Biochemist: The target is a CoA-binding protein from Acidobacteriota.

Target sequence: MFGPVSDGMRLFHSKSSVAVVGYSENPDRVVGKITSFLIEEGNRVTGINPKHNGAPEAKIPVKQKLADLEEAVDIIQVFRNSTALPDLAKEILSLPWRPKMVWCQQGVFHFQFQELLEREGIPVVMDACPYALRSYL

Starting minibinder: QSPLIRGMDRYYRIIRRLRRENPNGSPLELLELLLKEIDEDEDAGSEEQKYLRIYASRQLERQRRQEERERQ

Predicted complex (target, then binder):
């Protein structure tokens, strides 16, 4: 259900590479706050946004899709509506590489998504906020 | 490590086992089995069990709401 939360928090504190799926420059979206937190913790963060046009105004590197990443990332952080998770699982499993973990933000939850990815050897955390959990370590 | 984090990790281990034991189980069935296992545990007073119960109950309610929306 939640997933291996302690392992995920250790990864975020280990200078990991992170791909943020559902990245947005919209200041009303919480993804910006969480992305800033991950960067402040020393992680290398790339945004994934299919509407990105390559303009330099982006605060971090941005790619249109996970397959456009030049190398594997340690963590895929997800800020998509839960209804998008079945298709995201297919996308992740089509990559020539596997992350160490997928982390779905608080409010992002799909029971079968976790089951499918774990069956393929990919641990999944769901419905959790790494910023909120930082005070419980 | 805090009881909150330990509870989240324990919840995960139980769900993984329940999935293996019930490969055709629906999400609601597995969450109900989780709650039943937590409720049948005589160690109901531990901080870890308290956190497991809270998380499991919340997820069951969210799953019910999700399935209700899908029927509409």
């Amino acid at each position: 259900m939640f997933g291996p939360v302690s392992d995920g928090m250790r990864l975020f504190h280990s200078k990991s590479s992170v791909a943020v799926v559902g990245y947005s420059e919209n200041p009303d979206r919480v993804v910006g706050k969480i992305t800033s937190f991950l960067i402040e913790e020393g992680n290398r963060v790339t945004g994934i946004n299919p509407k990105h046009n390559g303009a330099p105004e982006a605060k971090i590197p941005v790619k249109q899709k996970l397959a456009d990443l030049e190398e594997a990332v340690d963590i895929i952080q997800v800020f998509r509506n839960s209804t998008a998770l079945p298709d995201l699982a297919k996308e992740i499993l089509s990559l020539p590489w596997r992350p160490k973990m997928v982390w779905c933000q608080q409010g992002v939850f799909h029971f079968q998504f976790q089951e499918l990815l774990e069956r393929e050897g990919i641990p999944v955390v769901m419905d959790a906020c790494p910023y909120a959990l930082r005070s419980y370590l | 490590q805090s009881p909150l984090i330990r509870g989240m990790d324990r919840y995960y281990r139980i769900i993984r086992r329940l999935r293996r034991e019930n490969p055709n189980g629906s999400p609601l069935e597995l969450l109900e089995l989780l709650l039943k296992e937590i409720d049948e545990d005589e160690d109901a007073g531990s901080e870890e069990q308290k956190y497991l119960r809270i998380y499991a109950s919340r997820q069951l309610e969210r799953q019910r709401r999700q399935e209700e929306r899908e029927r509409q």

Every structure and effect on binding discussed here comes from computation, with nothing measured experimentally.

What happens with binder edits Q to E at position 1 and D to L at position 9?

Structural biologist: They are predicted to impair binding greatly, leaving no reliable placement on the target. Q1 only grazes target S6, but D9, in the binder's first helix, hydrogen-bonds to S6 and the backbone of target V5 and S6. Leucine's side chain cannot do that, which probably explains the loss.

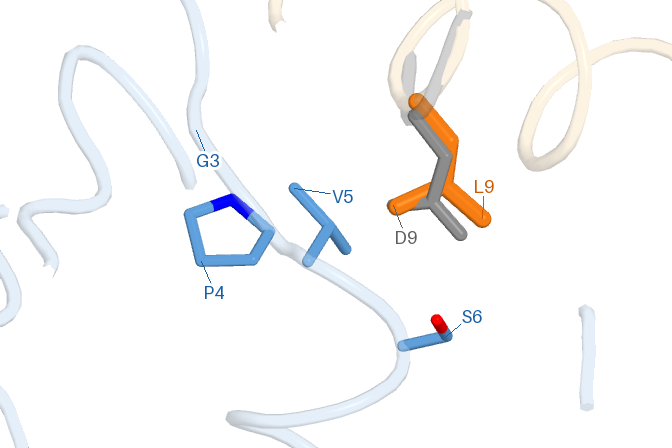
D to L at position 9, overlaid on the earlier pose near target V5 and S6, with the old side chain gray, the new orange and the target blue. Dashes in these pictures mark polar contacts in a single prediction; only those that persist from model to model count as bonds in the text.

Biochemist: And L to T at position 4 with Y to D at position 11?

Structural biologist: Predicted binding is essentially unchanged. Threonine rests against target Y136 as leucine does, while position 11 trades target F2 for M1. Neither first-helix position seems to require a large hydrophobic group. The starting design remains the template.

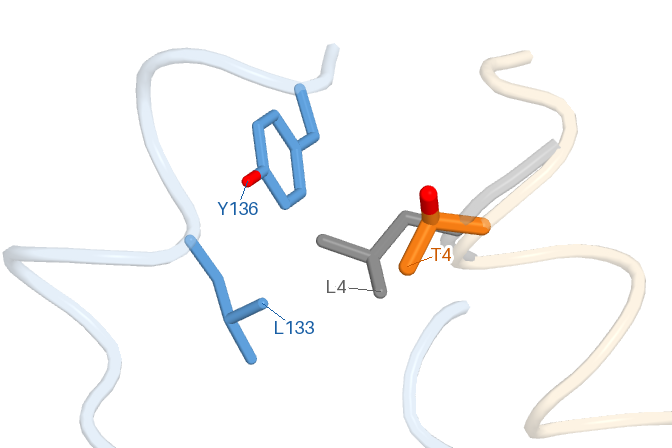
L to T at position 4, beside target L133 and Y136.

Biochemist: What about M to L at position 8 and Y to F at position 55?

Structural biologist: Binding is predicted to stay about level. L8 keeps target V5 but exchanges L133 for M1, and third-helix position 55 loses a marginal touch on target F2. Gains elsewhere, including binder Q66 reaching target F109, may compensate.

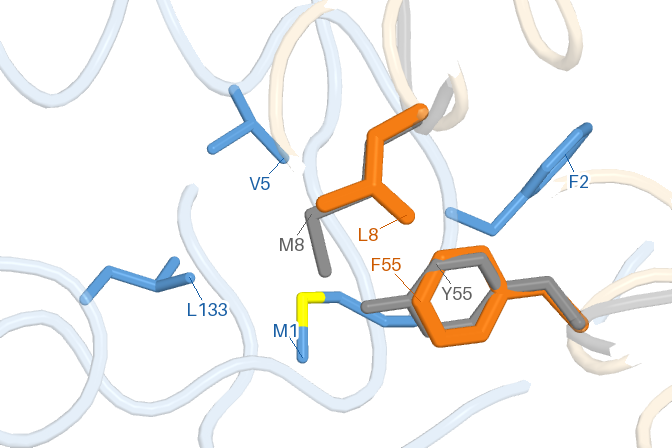
M to L at position 8 and Y to F at position 55, with target M1, F2, V5 and L133.

Biochemist: How does Y to R at position 11 with R to F at position 19 fare?

Structural biologist: This mutant is predicted to impair binding severely, and no dependable complex emerges. In the template, Y11 touches target F2. First-helix R19 lies along target F111, hydrogen-bonds to its backbone and to Q114, and forms a salt bridge with E118. Phenylalanine supplies none of those polar links, though the new charge at 11 could also matter.

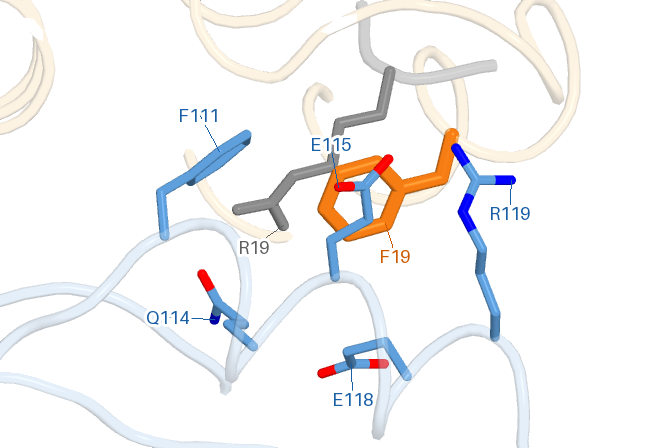
R to F at position 19, near target F111, Q114, E115 and E118.

Biochemist: What about L to I at both positions 4 and 31?

Structural biologist: The pair is predicted to improve binding, and becomes the template. I4 still leans on target Y136, while second-helix position 31 loses its regular contact with target F111. These contacts don't explain the gain, and neither edit can be credited alone.

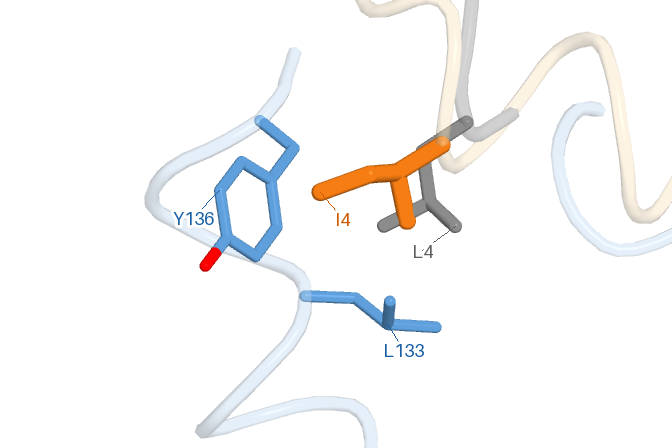
L to I at position 4, beside target L133 and Y136.

Biochemist: And Q to R at position 1 with R to N at position 19?

Structural biologist: They are predicted to impair binding sharply, leaving the binder's placement uncertain. This template's Q1 hydrogen-bonds to target S6, so that edit may contribute. Asparagine at 19 is short and neutral, and presumably cannot span target F111, Q114 and E118 as arginine does.

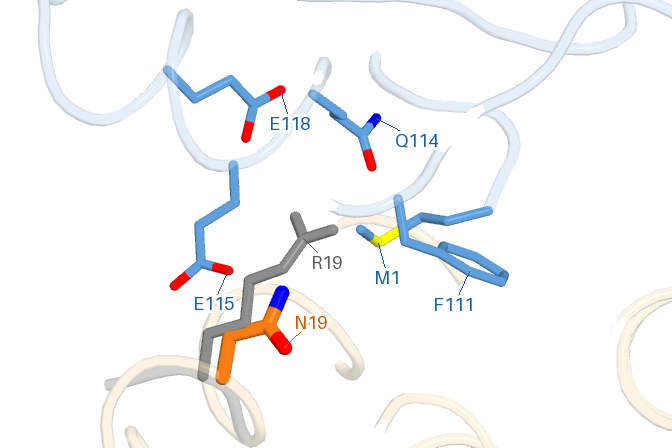
R to N at position 19, near target F111, Q114 and E118.

Biochemist: What comes of Q to L at position 59 and R to M at position 62?

Structural biologist: Predicted binding hardly moves. Both sit in the third helix. Q59's hydrogen bond and R62's salt bridge to target D127 disappear, but L59 meets target F2, F109 and F111, and M62 stays against F109. Hydrophobic contact plausibly offsets the polar losses.

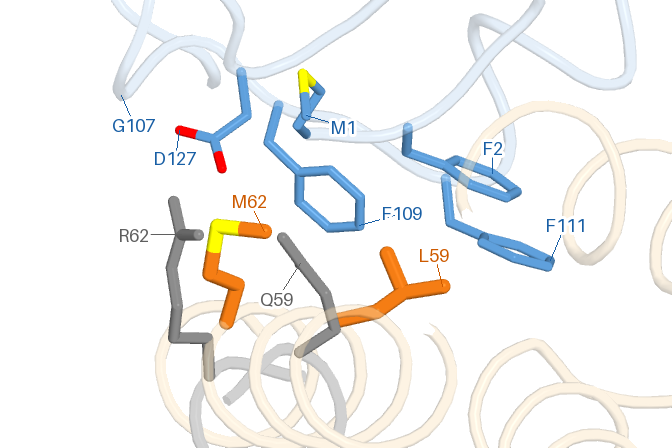
Q to L at position 59 and R to M at position 62, with target F2, F109, F111 and D127.

Biochemist: And Y to L at position 11 with R to Q at position 19?

Structural biologist: Binding is predicted to hold steady. L11 preserves contact with target M1 and F2. Q19 retains only target F111, but binder R16, about a helical turn away, forms a salt bridge with target E118. That may cover for R19, which is evidently replaceable in this setting.

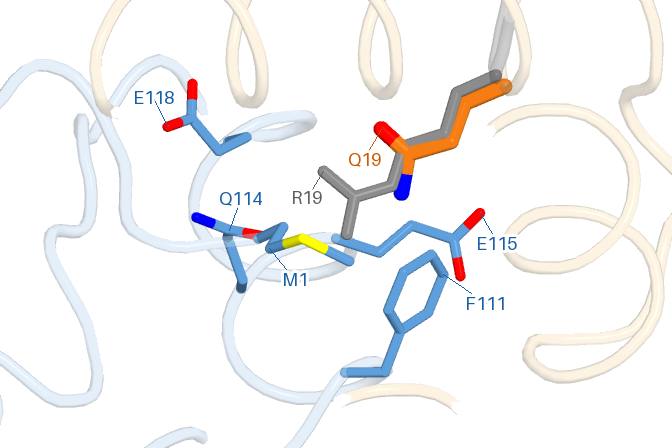
R to Q at position 19, near target F111, Q114 and E118.

Biochemist: What about S to I at position 2 and Q to Y at position 59?

Structural biologist: Together they are predicted to impair binding. Position 2, in the binder's opening loop, still touches target Y136 but loses their backbone hydrogen bond. Y59 adds contact with target F2 and F109 while giving up the hydrogen bond to D127. Either loss could outweigh the broader contact.

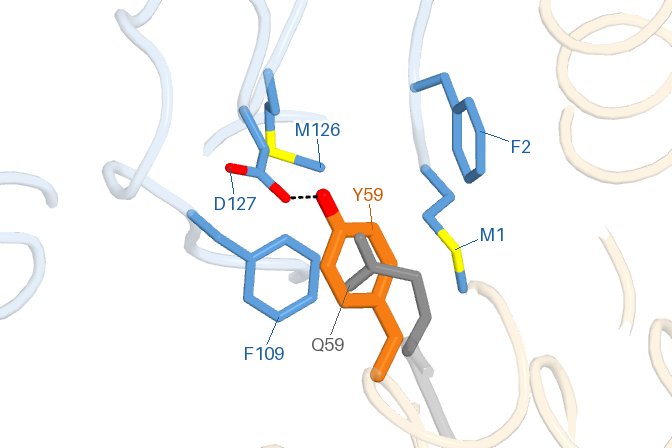
Q to Y at position 59, with target M1, F2, F109 and D127.

Biochemist: How about M to K at position 8 and R to V at position 19?

Structural biologist: These are predicted to impair binding heavily, with no trustworthy docking. M8 nestles among target F2, V5 and L133, a greasy site ill suited to lysine's charge. Valine also removes R19's polar reach, so both edits are suspect.

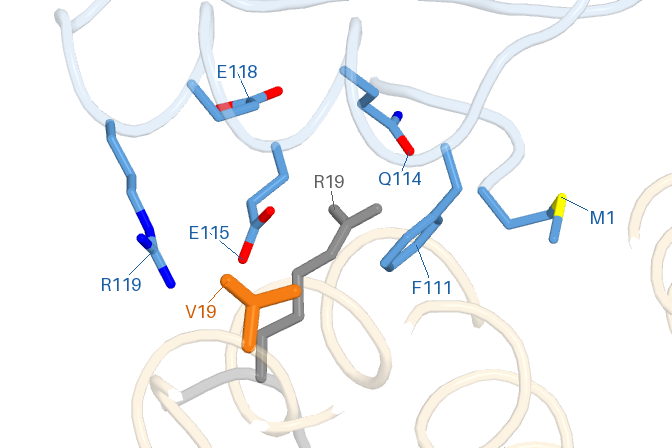
R to V at position 19, near target F111, Q114, E115 and E118.

Biochemist: And M to T at position 8, again with R to V at position 19?

Structural biologist: That too is predicted to impair binding greatly. T8 leaves the hydrophobic site and touches only target M1, while V19 reaches only target E115. Binder R16 bridges to target E115 and E118, but that apparently cannot repair both losses.

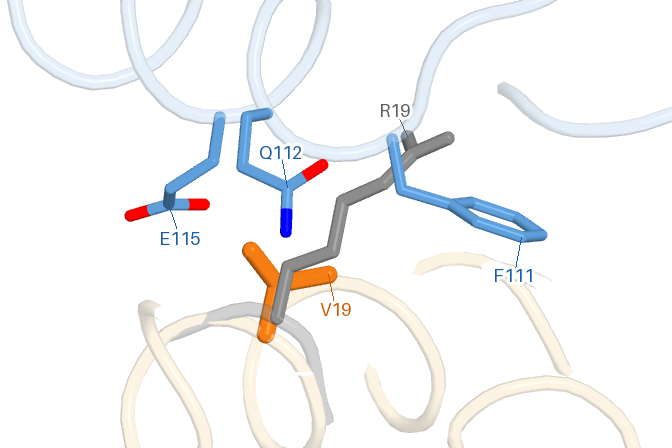
R to V at position 19, with the old binder overlaid on the new pose near target F111, Q112 and E115.

Biochemist: What about I to V at position 5 and M to Y at position 8?

Structural biologist: The mutant is predicted to impair binding substantially. Shortening first-helix I5 loses target L133 and L137, though Y136 stays in reach. Y8 keeps methionine's neighbors, but its rigid ring may fit them less well. The two effects cannot be separated.

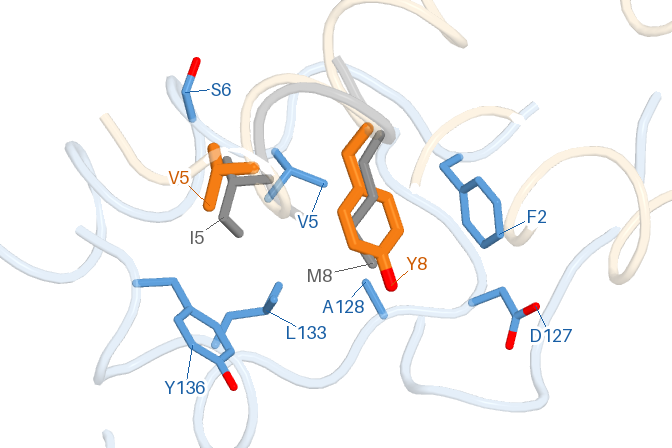
I to V at position 5 and M to Y at position 8, with target F2, V5, L133 and Y136.

Biochemist: And L to S at position 30 with Q to L at position 59?

Structural biologist: They are predicted to impair binding. Small, polar serine gives up second-helix L30's contact with target F111, and binder M8 slips from its hydrophobic site. L59 meets the same target phenylalanines as in the earlier neutral mutant, making serine the likelier cause.

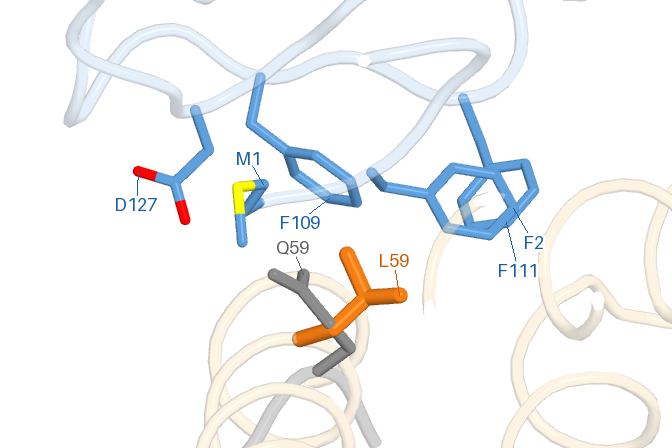
Q to L at position 59, with target F2, F109, F111 and D127.

Biochemist: What happens with N to D at position 24 and R to Y at position 62?

Structural biologist: The pair is predicted to impair binding strongly. Y62 keeps target F109 but loses the salt bridge to D127. Position 24, in a binder loop, has no lasting target contact before or after, so any effect of its new charge is probably indirect.

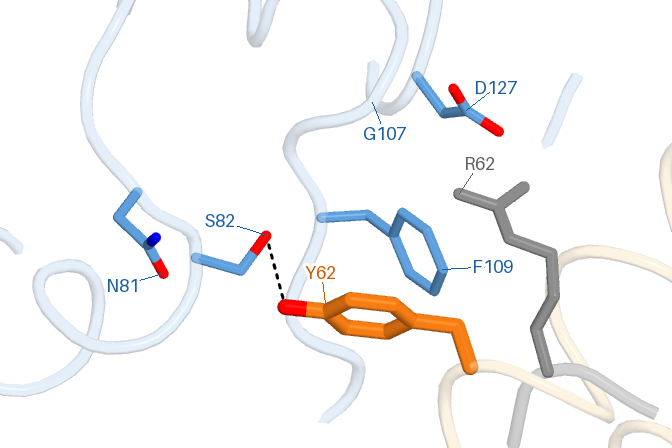
R to Y at position 62, near target G107, F109 and D127.

Biochemist: And E to L at position 37, also with R to Y at position 62?

Structural biologist: This combination is predicted to improve binding, and becomes the template. Y62 now lies against target G107 and F109 and hydrogen-bonds to D127. Binder Y55 and R58 gain hydrogen bonds to the backbone of target M126 and D127, respectively. Second-helix position 37 stays off the interface, yet tyrosine's opposite outcomes suggest the accompanying edit matters, perhaps through how the helices settle.

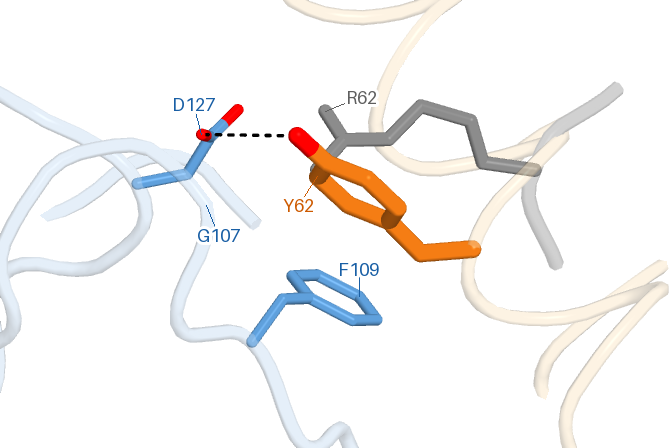
R to Y at position 62, with target G107, F109 and D127.

Biochemist: What about R to I at position 10 and Q to L at position 59?

Structural biologist: They are predicted to improve binding, so both enter the template. Position 59 gives up a hydrogen bond to target M1's backbone, and leucine sits against F109 and D127. First-helix position 10 makes no sustained target contact either way. L59 may suit the surface beside Y62, but its earlier mutants show no gain, so the credit is uncertain.

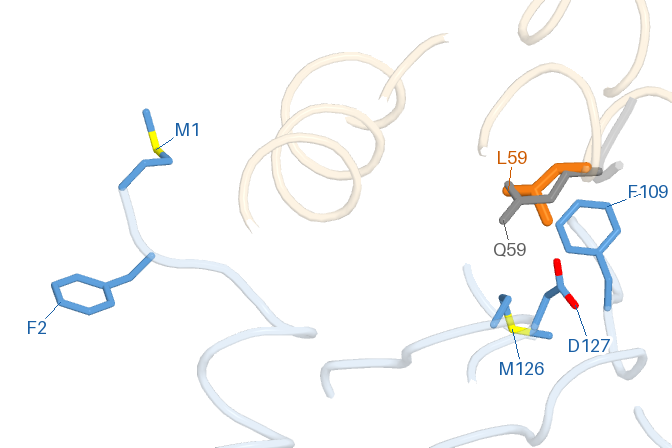
Q to L at position 59, with target M1, F109 and D127.

Biochemist: And Q to T at position 1 with R to H at position 16?

Structural biologist: These are predicted to impair binding greatly. Position 1 only skims the target in either form. Histidine, shorter and mostly neutral, loses R16's salt bridge to target E118, the probable cause. The binder shifts, and its M8 and D9 lose contacts too.

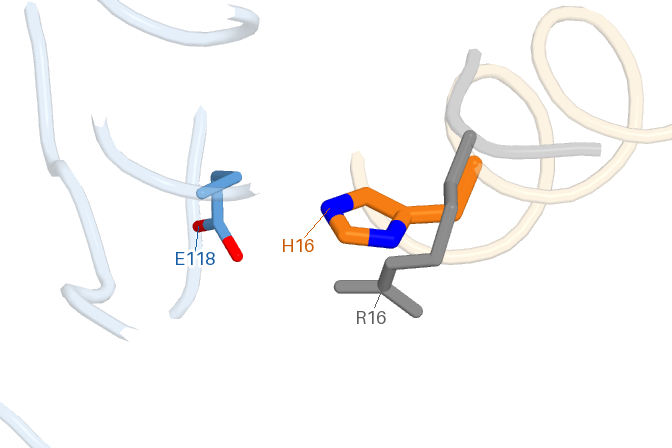
R to H at position 16, beside target E118.

Biochemist: How about L to S at position 30 with E to A at position 47?

Structural biologist: The mutant is predicted to impair binding severely, with no credible bound arrangement. Third-helix E47 has no regular target partner, whereas L30 covers target F111. Both mutants carrying S30 fare poorly, suggesting this position needs hydrophobic bulk.

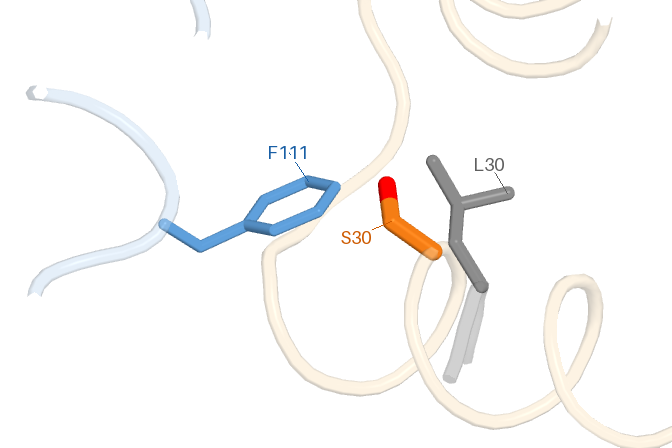
L to S at position 30, beside target F111.

Biochemist: Which design comes out best overall?

Structural biologist: The current template, with I4, I10, I31, L37, L59 and Y62 carried forward. It is predicted to bind far better than the start, with a confidently modelled interface.

Final sequence: QSPIIRGMDIYYRIIRRLRRENPNGSPLELIELLLKLIDEDEDAGSEEQKYLRIYASRLLEYQRRQEERERQ

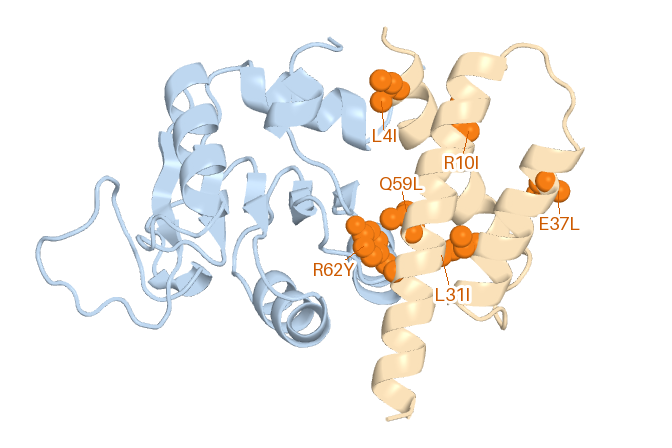
The final complex, with the target pale blue, the binder pale orange and side chains that differ from the start as orange spheres.

Biochemist: What does this target want from a binder?

Structural biologist: The predictions favor hydrophobic side chains on its nonpolar patches: binder I4, I5 and M8 against the region of target V5, L133 and Y136, and binder I15, P27, L30 and I31 around target F111. Polar anchors lie alongside. Binder D9 hydrogen-bonds to target S6 and nearby backbone, Y12 and Y55 to the backbone of target M126, and the long, positive R16 and R19 pair with target E118. Binder R58 bridges to target D127, while L59 and Y62 cover F109, with tyrosine favored in the company of L37.

Positions 4 and 11 tolerate some variety. With the caveat that every edit comes paired, the predictions argue against leucine at 9, lysine, threonine or tyrosine at 8, histidine at 16, phenylalanine, asparagine or valine at 19, and serine at 30.